The target is a bacterial CoA-binding domain-containing protein.

Target sequence: MSNIARILQDSRIIAIVGMSDKPERASHEVADYLLRHGYRVLPVNPALAGRDVLGQRAYATLTQAAAAVAPARIDIVDCFRKPADILPIAEEAIAVKAGCLWLQLDVINEEAAQLARAAGLDVVMDHCTKIEHRKLAVAA

Starting nanobody, numbered sequentially along the chain: EVQLVESGGGLVQAGGSLRLFCAASGFIDSKKMAAWLRQAPGKRREWVALILSSGIISYADSVKDRFTISRDNAKNTVSLQMNSLKPEDTAIYFCARRYGPNKLLWGQGTQVTVSS

A model of the two together, with the target as the first chain:
């Protein structure tokens, strides 16, 4: 079983950093998919804080999302941000003791990956959580 | 180029205390993230303590309640107070600080040896 497959099968709570309230955006589509497949989704975007998106309360920061699910942890921090924005997200993911830092398609940040791995997080880069989850459903 | 220099390491008996310091040779935004990591012989580098730019502090479970990270914004230094030291805490300790939007600076490390 691949590391990606293990991460997705073992996870329950996924934070979507860079969540959009527009149905046509990738973060919204992926969040909707993950909700339909049994994941708890925590939308994170300062612009949406306090609103519901796909029936889920949105949080301004990853730290606020983590507090809302404590004592459970966020298993995957699923990042829909540009590479230049990732390092602060990785720092916050470490601080809340998340399980995995996941960077979506075309998002690569080696500095953030190095830091997150040193903190014991799994790191996935340049992959879509929805696409990878579909591969597991097909292979089964 | 800006460099980070750790100090305060040394040999200490189990149960003792040490305080590490991390200083920069030039300008670093004192409000940005700072962290301490460590690497024991034959092991991977591991995270110890972190202060976010927001001021939120987090510790690895193995050091929680024994270690305290702090930041002196006026002197632009970061410190790590290490109490109740155990032989397992023996490692080279590294400071890391955010230097730019996608840049981290790493120090050379300072040795901490805890004898039983």

Every structure and binding outcome here comes from computation, not measurement.

## Round 1: Position 101

Problem: What is the predicted binding consequence of P101K?

Solution: Improvement. The binder's Pro101, in CDR3, only grazes target Ala84, Leu87 and Pro88. Lysine is long and positively charged, and it lies against target Asp85 and forms a salt bridge, which plausibly explains the gain. This variant becomes the parent, the design that further substitutions build on.

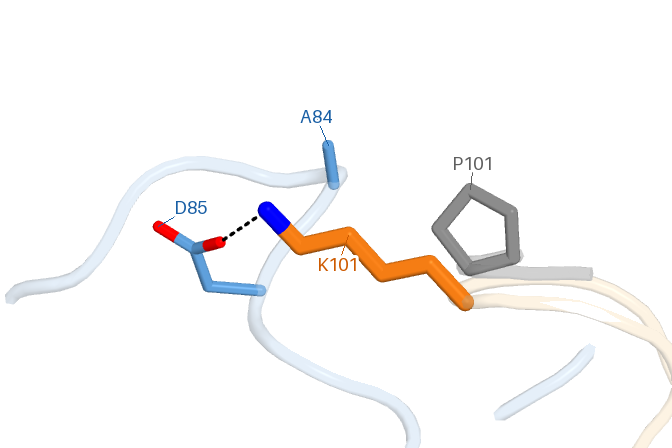
P101K near target Ala84 and Asp85, with the old side chain in gray, the new one in orange and target residues in blue. Dashes in these pictures mark polar contacts in a single prediction; the text goes by what most predictions agree on, which may be fewer bonds.

## Round 2: Position 102

Problem: Is N102T neutral for predicted binding?

Solution: Yes, roughly. In this parent, CDR3's Asn102 brushes target Ala84, Leu87 and Glu111, while threonine settles against Ala84. Exchanging one small polar side chain for another seems to matter little here, and Asn102 stays.

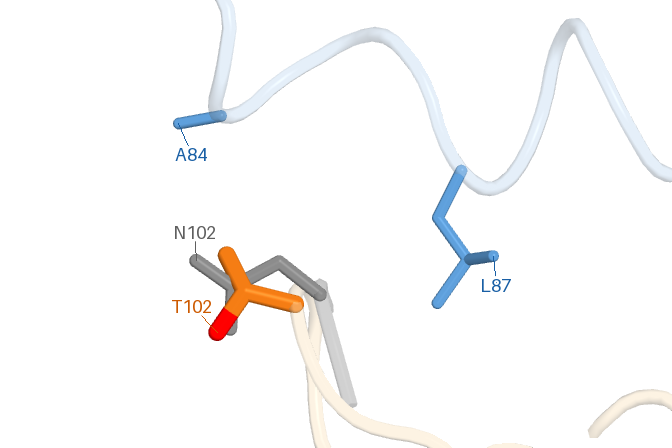
N102T with target Ala84 and Leu87.

## Round 3: Position 53

Problem: Does S53P weaken or strengthen the binder's modelled grip?

Solution: It strengthens it. Neither serine nor proline at this CDR2 position keeps steady contact with the target. Elsewhere, binder Leu50 gains contact with target Ala95, while binder Trp47 and Trp106 lose theirs with target Lys97 and Leu115, respectively. Proline may steady the loop by restricting its backbone, but the contacts don't settle the cause. S53P is carried forward.

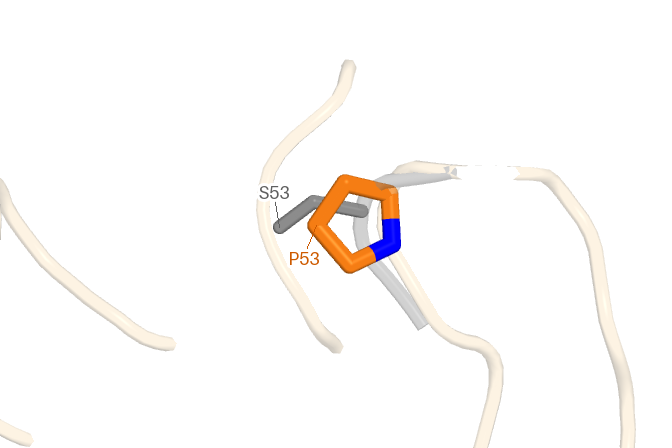
S53P, with no target residue close enough to be drawn.

## Round 4: Positions 52 and 104

Problem: Would L52H with L104P be expected to hurt binding?

Solution: Yes, badly, and no reliable bound structure emerges. In the parent, CDR2's Leu52 rests on target Glu91, Glu92 and Ala95. CDR3's Leu104 meets target Leu87 and Leu115, and its backbone hydrogen-bonds to target Glu111. Histidine is more polar than leucine, and proline has no backbone NH to donate, so either could be responsible. Both leucines stay.

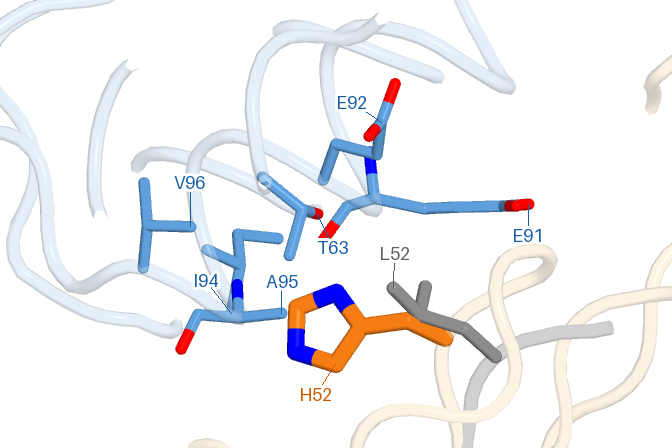
L52H laid onto the parent's pose, near target Glu91, Glu92 and Ala95.

## Round 5: Positions 98 and 102

Problem: How would you sum up the predicted effect of R98V with N102W?

Solution: A steep decline, with no convincing placement on the target. CDR3's Arg98 normally runs along target Leu87, Pro88 and Glu91, forming a salt bridge with the glutamate. Valine has neither that reach nor that charge. Tryptophan may also crowd target Ala84, where binder Asn102 sits, so the blame can't be divided. The parent is unchanged.

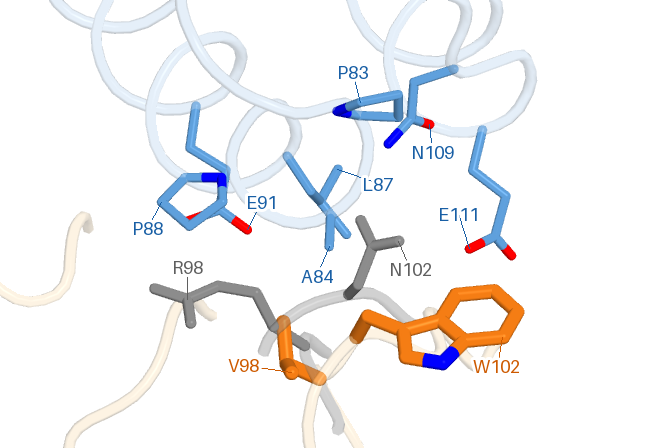
R98V and N102W laid onto the parent's pose, near target Ala84, Leu87, Pro88 and Glu91.

## Round 6: Positions 98 and 102 again

Problem: Is R98Y with N102E neutral in the model?

Solution: No, it is strongly detrimental, and the binding pose is uncertain. Tyrosine has bulk but cannot replace binder Arg98's salt bridge to target Glu91, while glutamate brings negative charge to an already acidic surface. Both pairs tried here remove the arginine, which suggests it matters, though neither tests it alone. The parent stands.

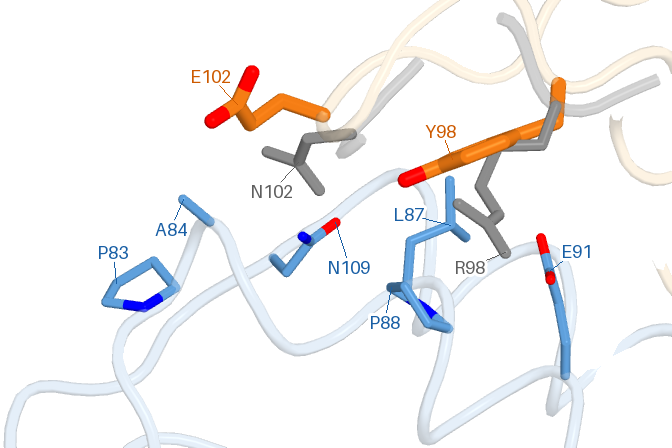
R98Y and N102E near target Ala84, Leu87, Glu91 and Asn109.

## Round 7: Position 103

Problem: Does K103L loosen or tighten the predicted hold on the target?

Solution: It loosens it. Lysine and leucine at this CDR3 position both make only glancing contact with target Leu87 and Glu111, so the contacts offer little explanation. Losing a positive charge near the glutamate is one possibility. Lys103 is kept.

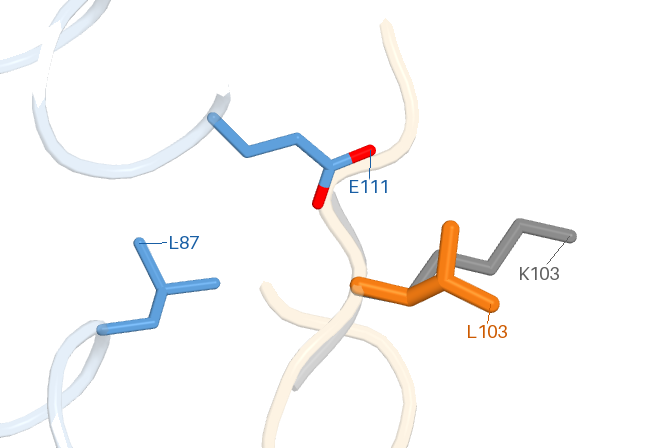
K103L with target Leu87 and Glu111.

## Round 8: Position 50

Problem: Would L50D harm how the binder is predicted to stick?

Solution: Yes, severely, leaving no trustworthy model of the complex. CDR2's Leu50 covers target Ile94 and Ala95. These nonpolar side chains offer a carboxylate nothing in return for the water it would shed, a likely reason for the loss. The parent keeps its leucine.

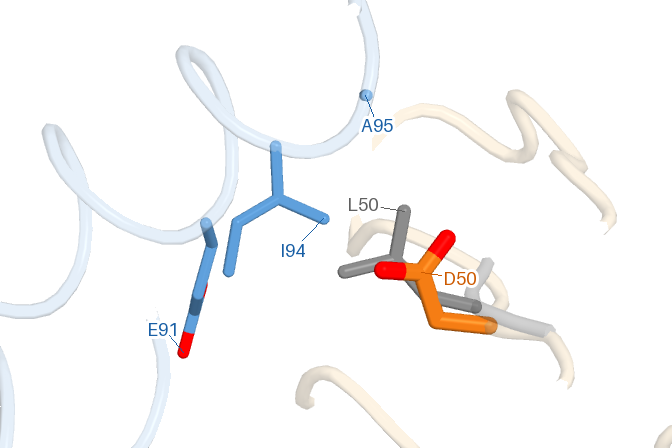
L50D near target Glu91, Ile94 and Ala95.

## Round 9: Positions 57 and 59

Problem: What do I57A and Y59D together do to computed binding?

Solution: Improvement. In CDR2, position 57 has no lasting target contact before or after, and position 59 keeps its backbone hydrogen bond to target Lys97. Binder Leu104 also gains packing against target Glu111. An aspartate near a lysine could be favorable, but no new salt bridge appears, and neither substitution can take sole credit. Both join the parent.

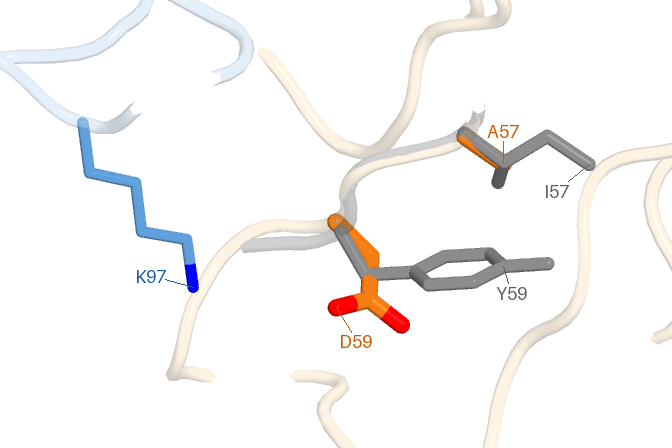
I57A and Y59D with target Lys97.

## Round 10: Position 58

Problem: Is S58I a neutral change for modelled binding?

Solution: No, it is very damaging, and the binder finds no dependable pose. CDR2's Ser58 sits against target Ala95 and hydrogen-bonds to its backbone. Isoleucine has no hydroxyl for that bond and may be too large for the space. Ser58 remains.

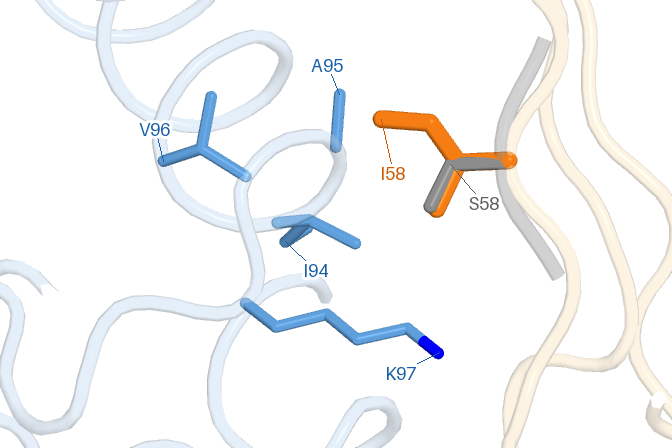
S58I laid onto the parent's pose, near target Ile94, Ala95 and Lys97.

## Round 11: Position 101 revisited

Problem: Does K101N weaken or strengthen the predicted grip?

Solution: Neither, it is essentially unchanged. The binder gives up its salt bridge to target Asp85, but asparagine hydrogen-bonds to that residue and to the backbone of target Ala84. A polar partner apparently serves about as well as a charged one here. The parent retains Lys101.

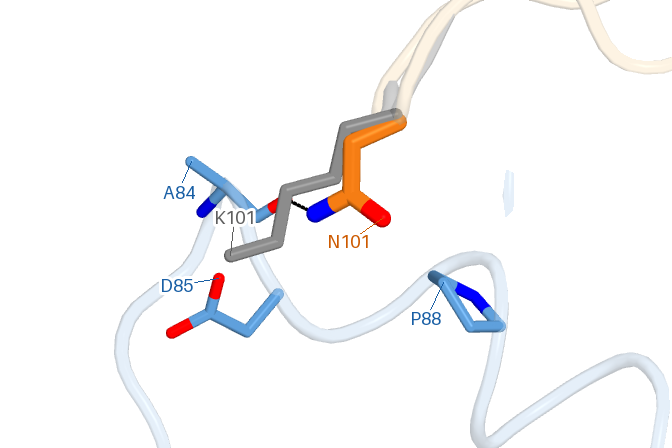
K101N with target Ala84, Asp85 and Pro88.

## Round 12: Position 58 again

Problem: Is S58D expected to hurt binding?

Solution: Yes, greatly, with no credible bound arrangement. Aspartate is fairly small and polar, but it normally cannot donate a hydrogen bond as serine does. Its charge would probably sit poorly by the backbone carbonyl of target Ala95. The substitution is dropped.

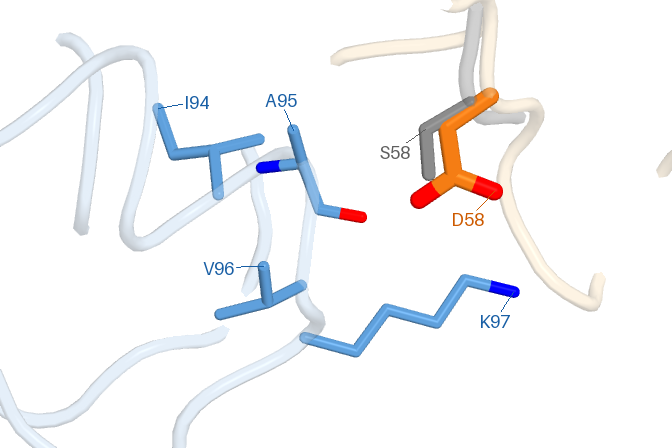
S58D laid onto the parent's pose, near target Ile94, Ala95 and Lys97.

## Round 13: Proline at 58

Problem: Briefly, what is the predicted consequence of S58P?

Solution: A large decline. Proline still touches target Ala95, but the hydrogen bond is gone. Binder Leu37, Leu50 and Leu52 also lose contact with target Leu115, Ala95 and Glu92, respectively. All three replacements lack serine's hydroxyl, which points to that group as important, and Ser58 stays.

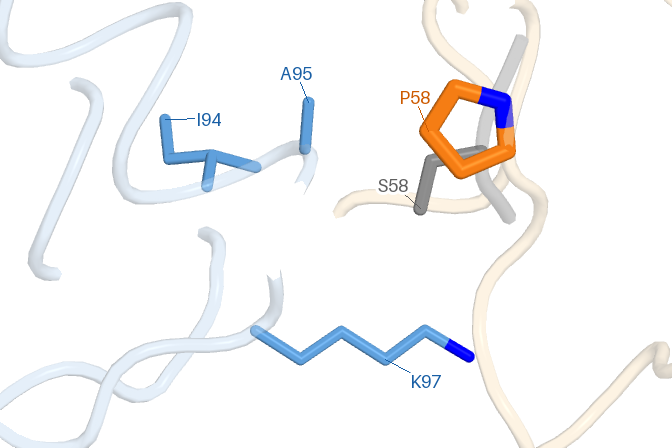
S58P with target Ile94, Ala95 and Lys97.

## Round 14: Position 104

Problem: Is L104H neutral as far as predicted binding goes?

Solution: No, it is highly detrimental. Histidine keeps the contacts with target Leu87 and Leu115 and the backbone bond to target Glu111, though it no longer packs against Glu111. It even adds a hydrogen bond to target Glu91, and binder Trp106 regains contact with target Leu115. However, binder Arg98 loses its packing on Glu91. A polar ring may suit this leucine-lined patch poorly and disturb the arginine. Leu104 is retained.

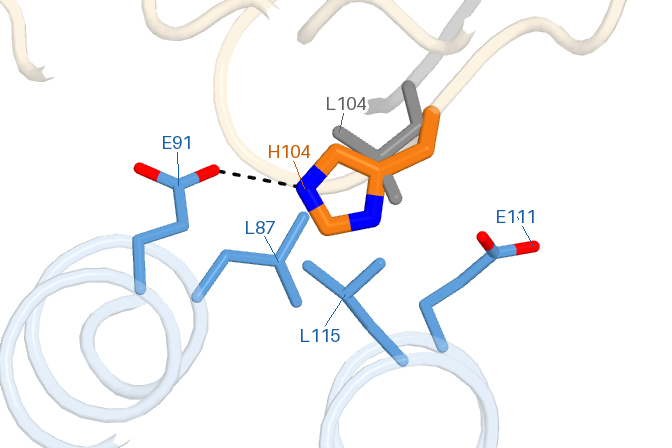
L104H with target Leu87, Glu91, Glu111 and Leu115.

## Round 15: Positions 54 and 59

Problem: Does S54T with D59Y weaken or strengthen the computed grip?

Solution: Neither, to any real degree. CDR2's position 54 makes no consistent target contact with either side chain, and the restored tyrosine keeps the backbone bond to target Lys97. Binder Ile56 loses contact with target Thr63. Unless S54T masks a loss, Asp59 is probably not essential to the gain in round 9. The parent carries on unchanged.

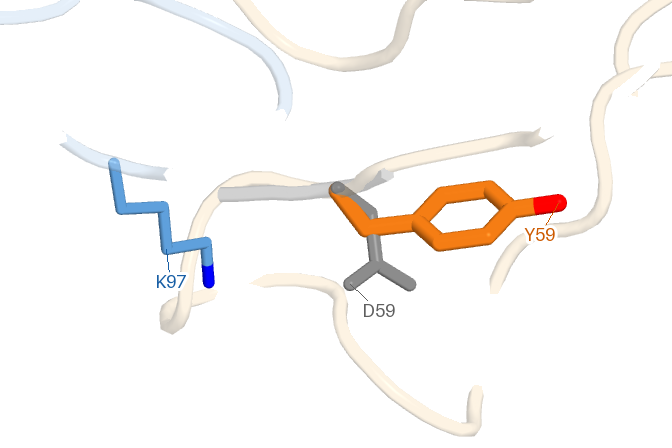
D59Y with target Lys97.

## Round 16: Positions 50 and 102

Problem: Would L50F with N102G be predicted to hurt binding?

Solution: Yes, drastically, and the complex can't be modelled with confidence. Phenylalanine is nonpolar but may be too bulky for binder Leu50's place on target Ile94 and Ala95. Glycine removes the side chain with which binder Asn102, in this parent, touches target Ala84 and hydrogen-bonds to target Asn109. Either could be at fault, and neither is kept.

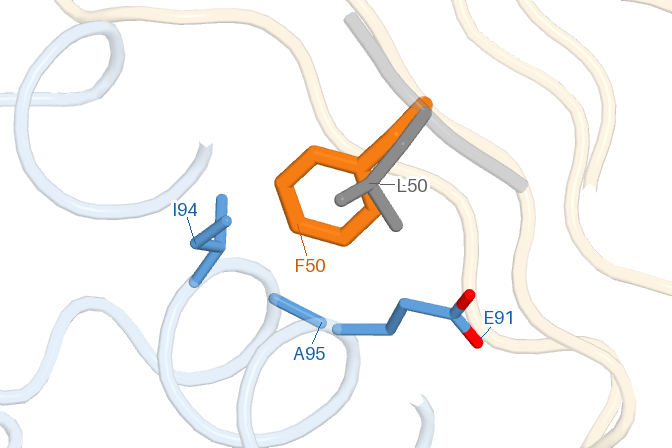
L50F laid onto the parent's pose, near target Glu91, Ile94 and Ala95.

## What the target wants

The best design overall comes from round 9 and carries S53P, I57A, Y59D and P101K. Its predicted binding is far better than the starting nanobody's, and its interface is modelled with confidence.

Final sequence: EVQLVESGGGLVQAGGSLRLFCAASGFIDSKKMAAWLRQAPGKRREWVALILPSGIASDADSVKDRFTISRDNAKNTVSLQMNSLKPEDTAIYFCARRYGKNKLLWGQGTQVTVSS

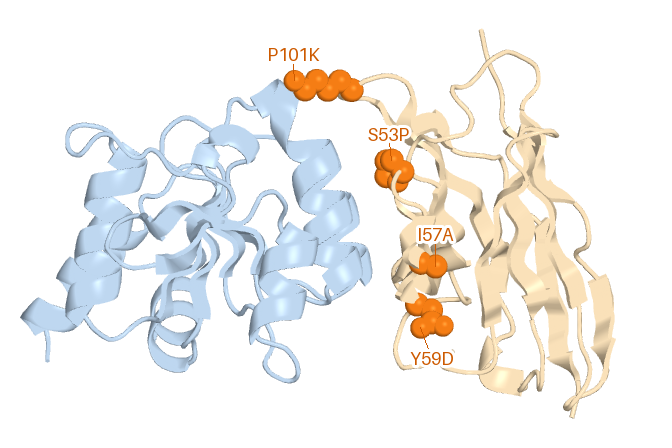
The final complex, with the target in pale blue, the binder in pale orange and side chains that differ from the start as orange spheres.

The predictions favor nonpolar side chains on the target's nonpolar helical patches: binder Leu50 on Ile94 and Ala95, and binder Leu104 on Leu87 and Leu115. Binder Ser58 appears to need its small size and hydroxyl to engage the backbone of target Ala95. Binder Trp47, Leu52 and Asp61 also contribute contacts, the last a salt bridge to target Lys97, though none is tested alone.

In CDR3, the models favor positive or hydrogen-bonding partners for the target's acids: Arg98 for target Glu91, lysine or asparagine at 101 for target Asp85, and Lys103 near target Glu111. Binder position 102 accepts asparagine or threonine, and 59, which bonds through its backbone, seems to take aspartate or tyrosine. Proline is favored at 53, despite making no steady contact.

The predictions argue against a negative charge at binder position 50, replacing Ser58, and putting histidine at 104 or leucine at 103. Removing Arg98 looks risky too, although that evidence comes only from paired substitutions.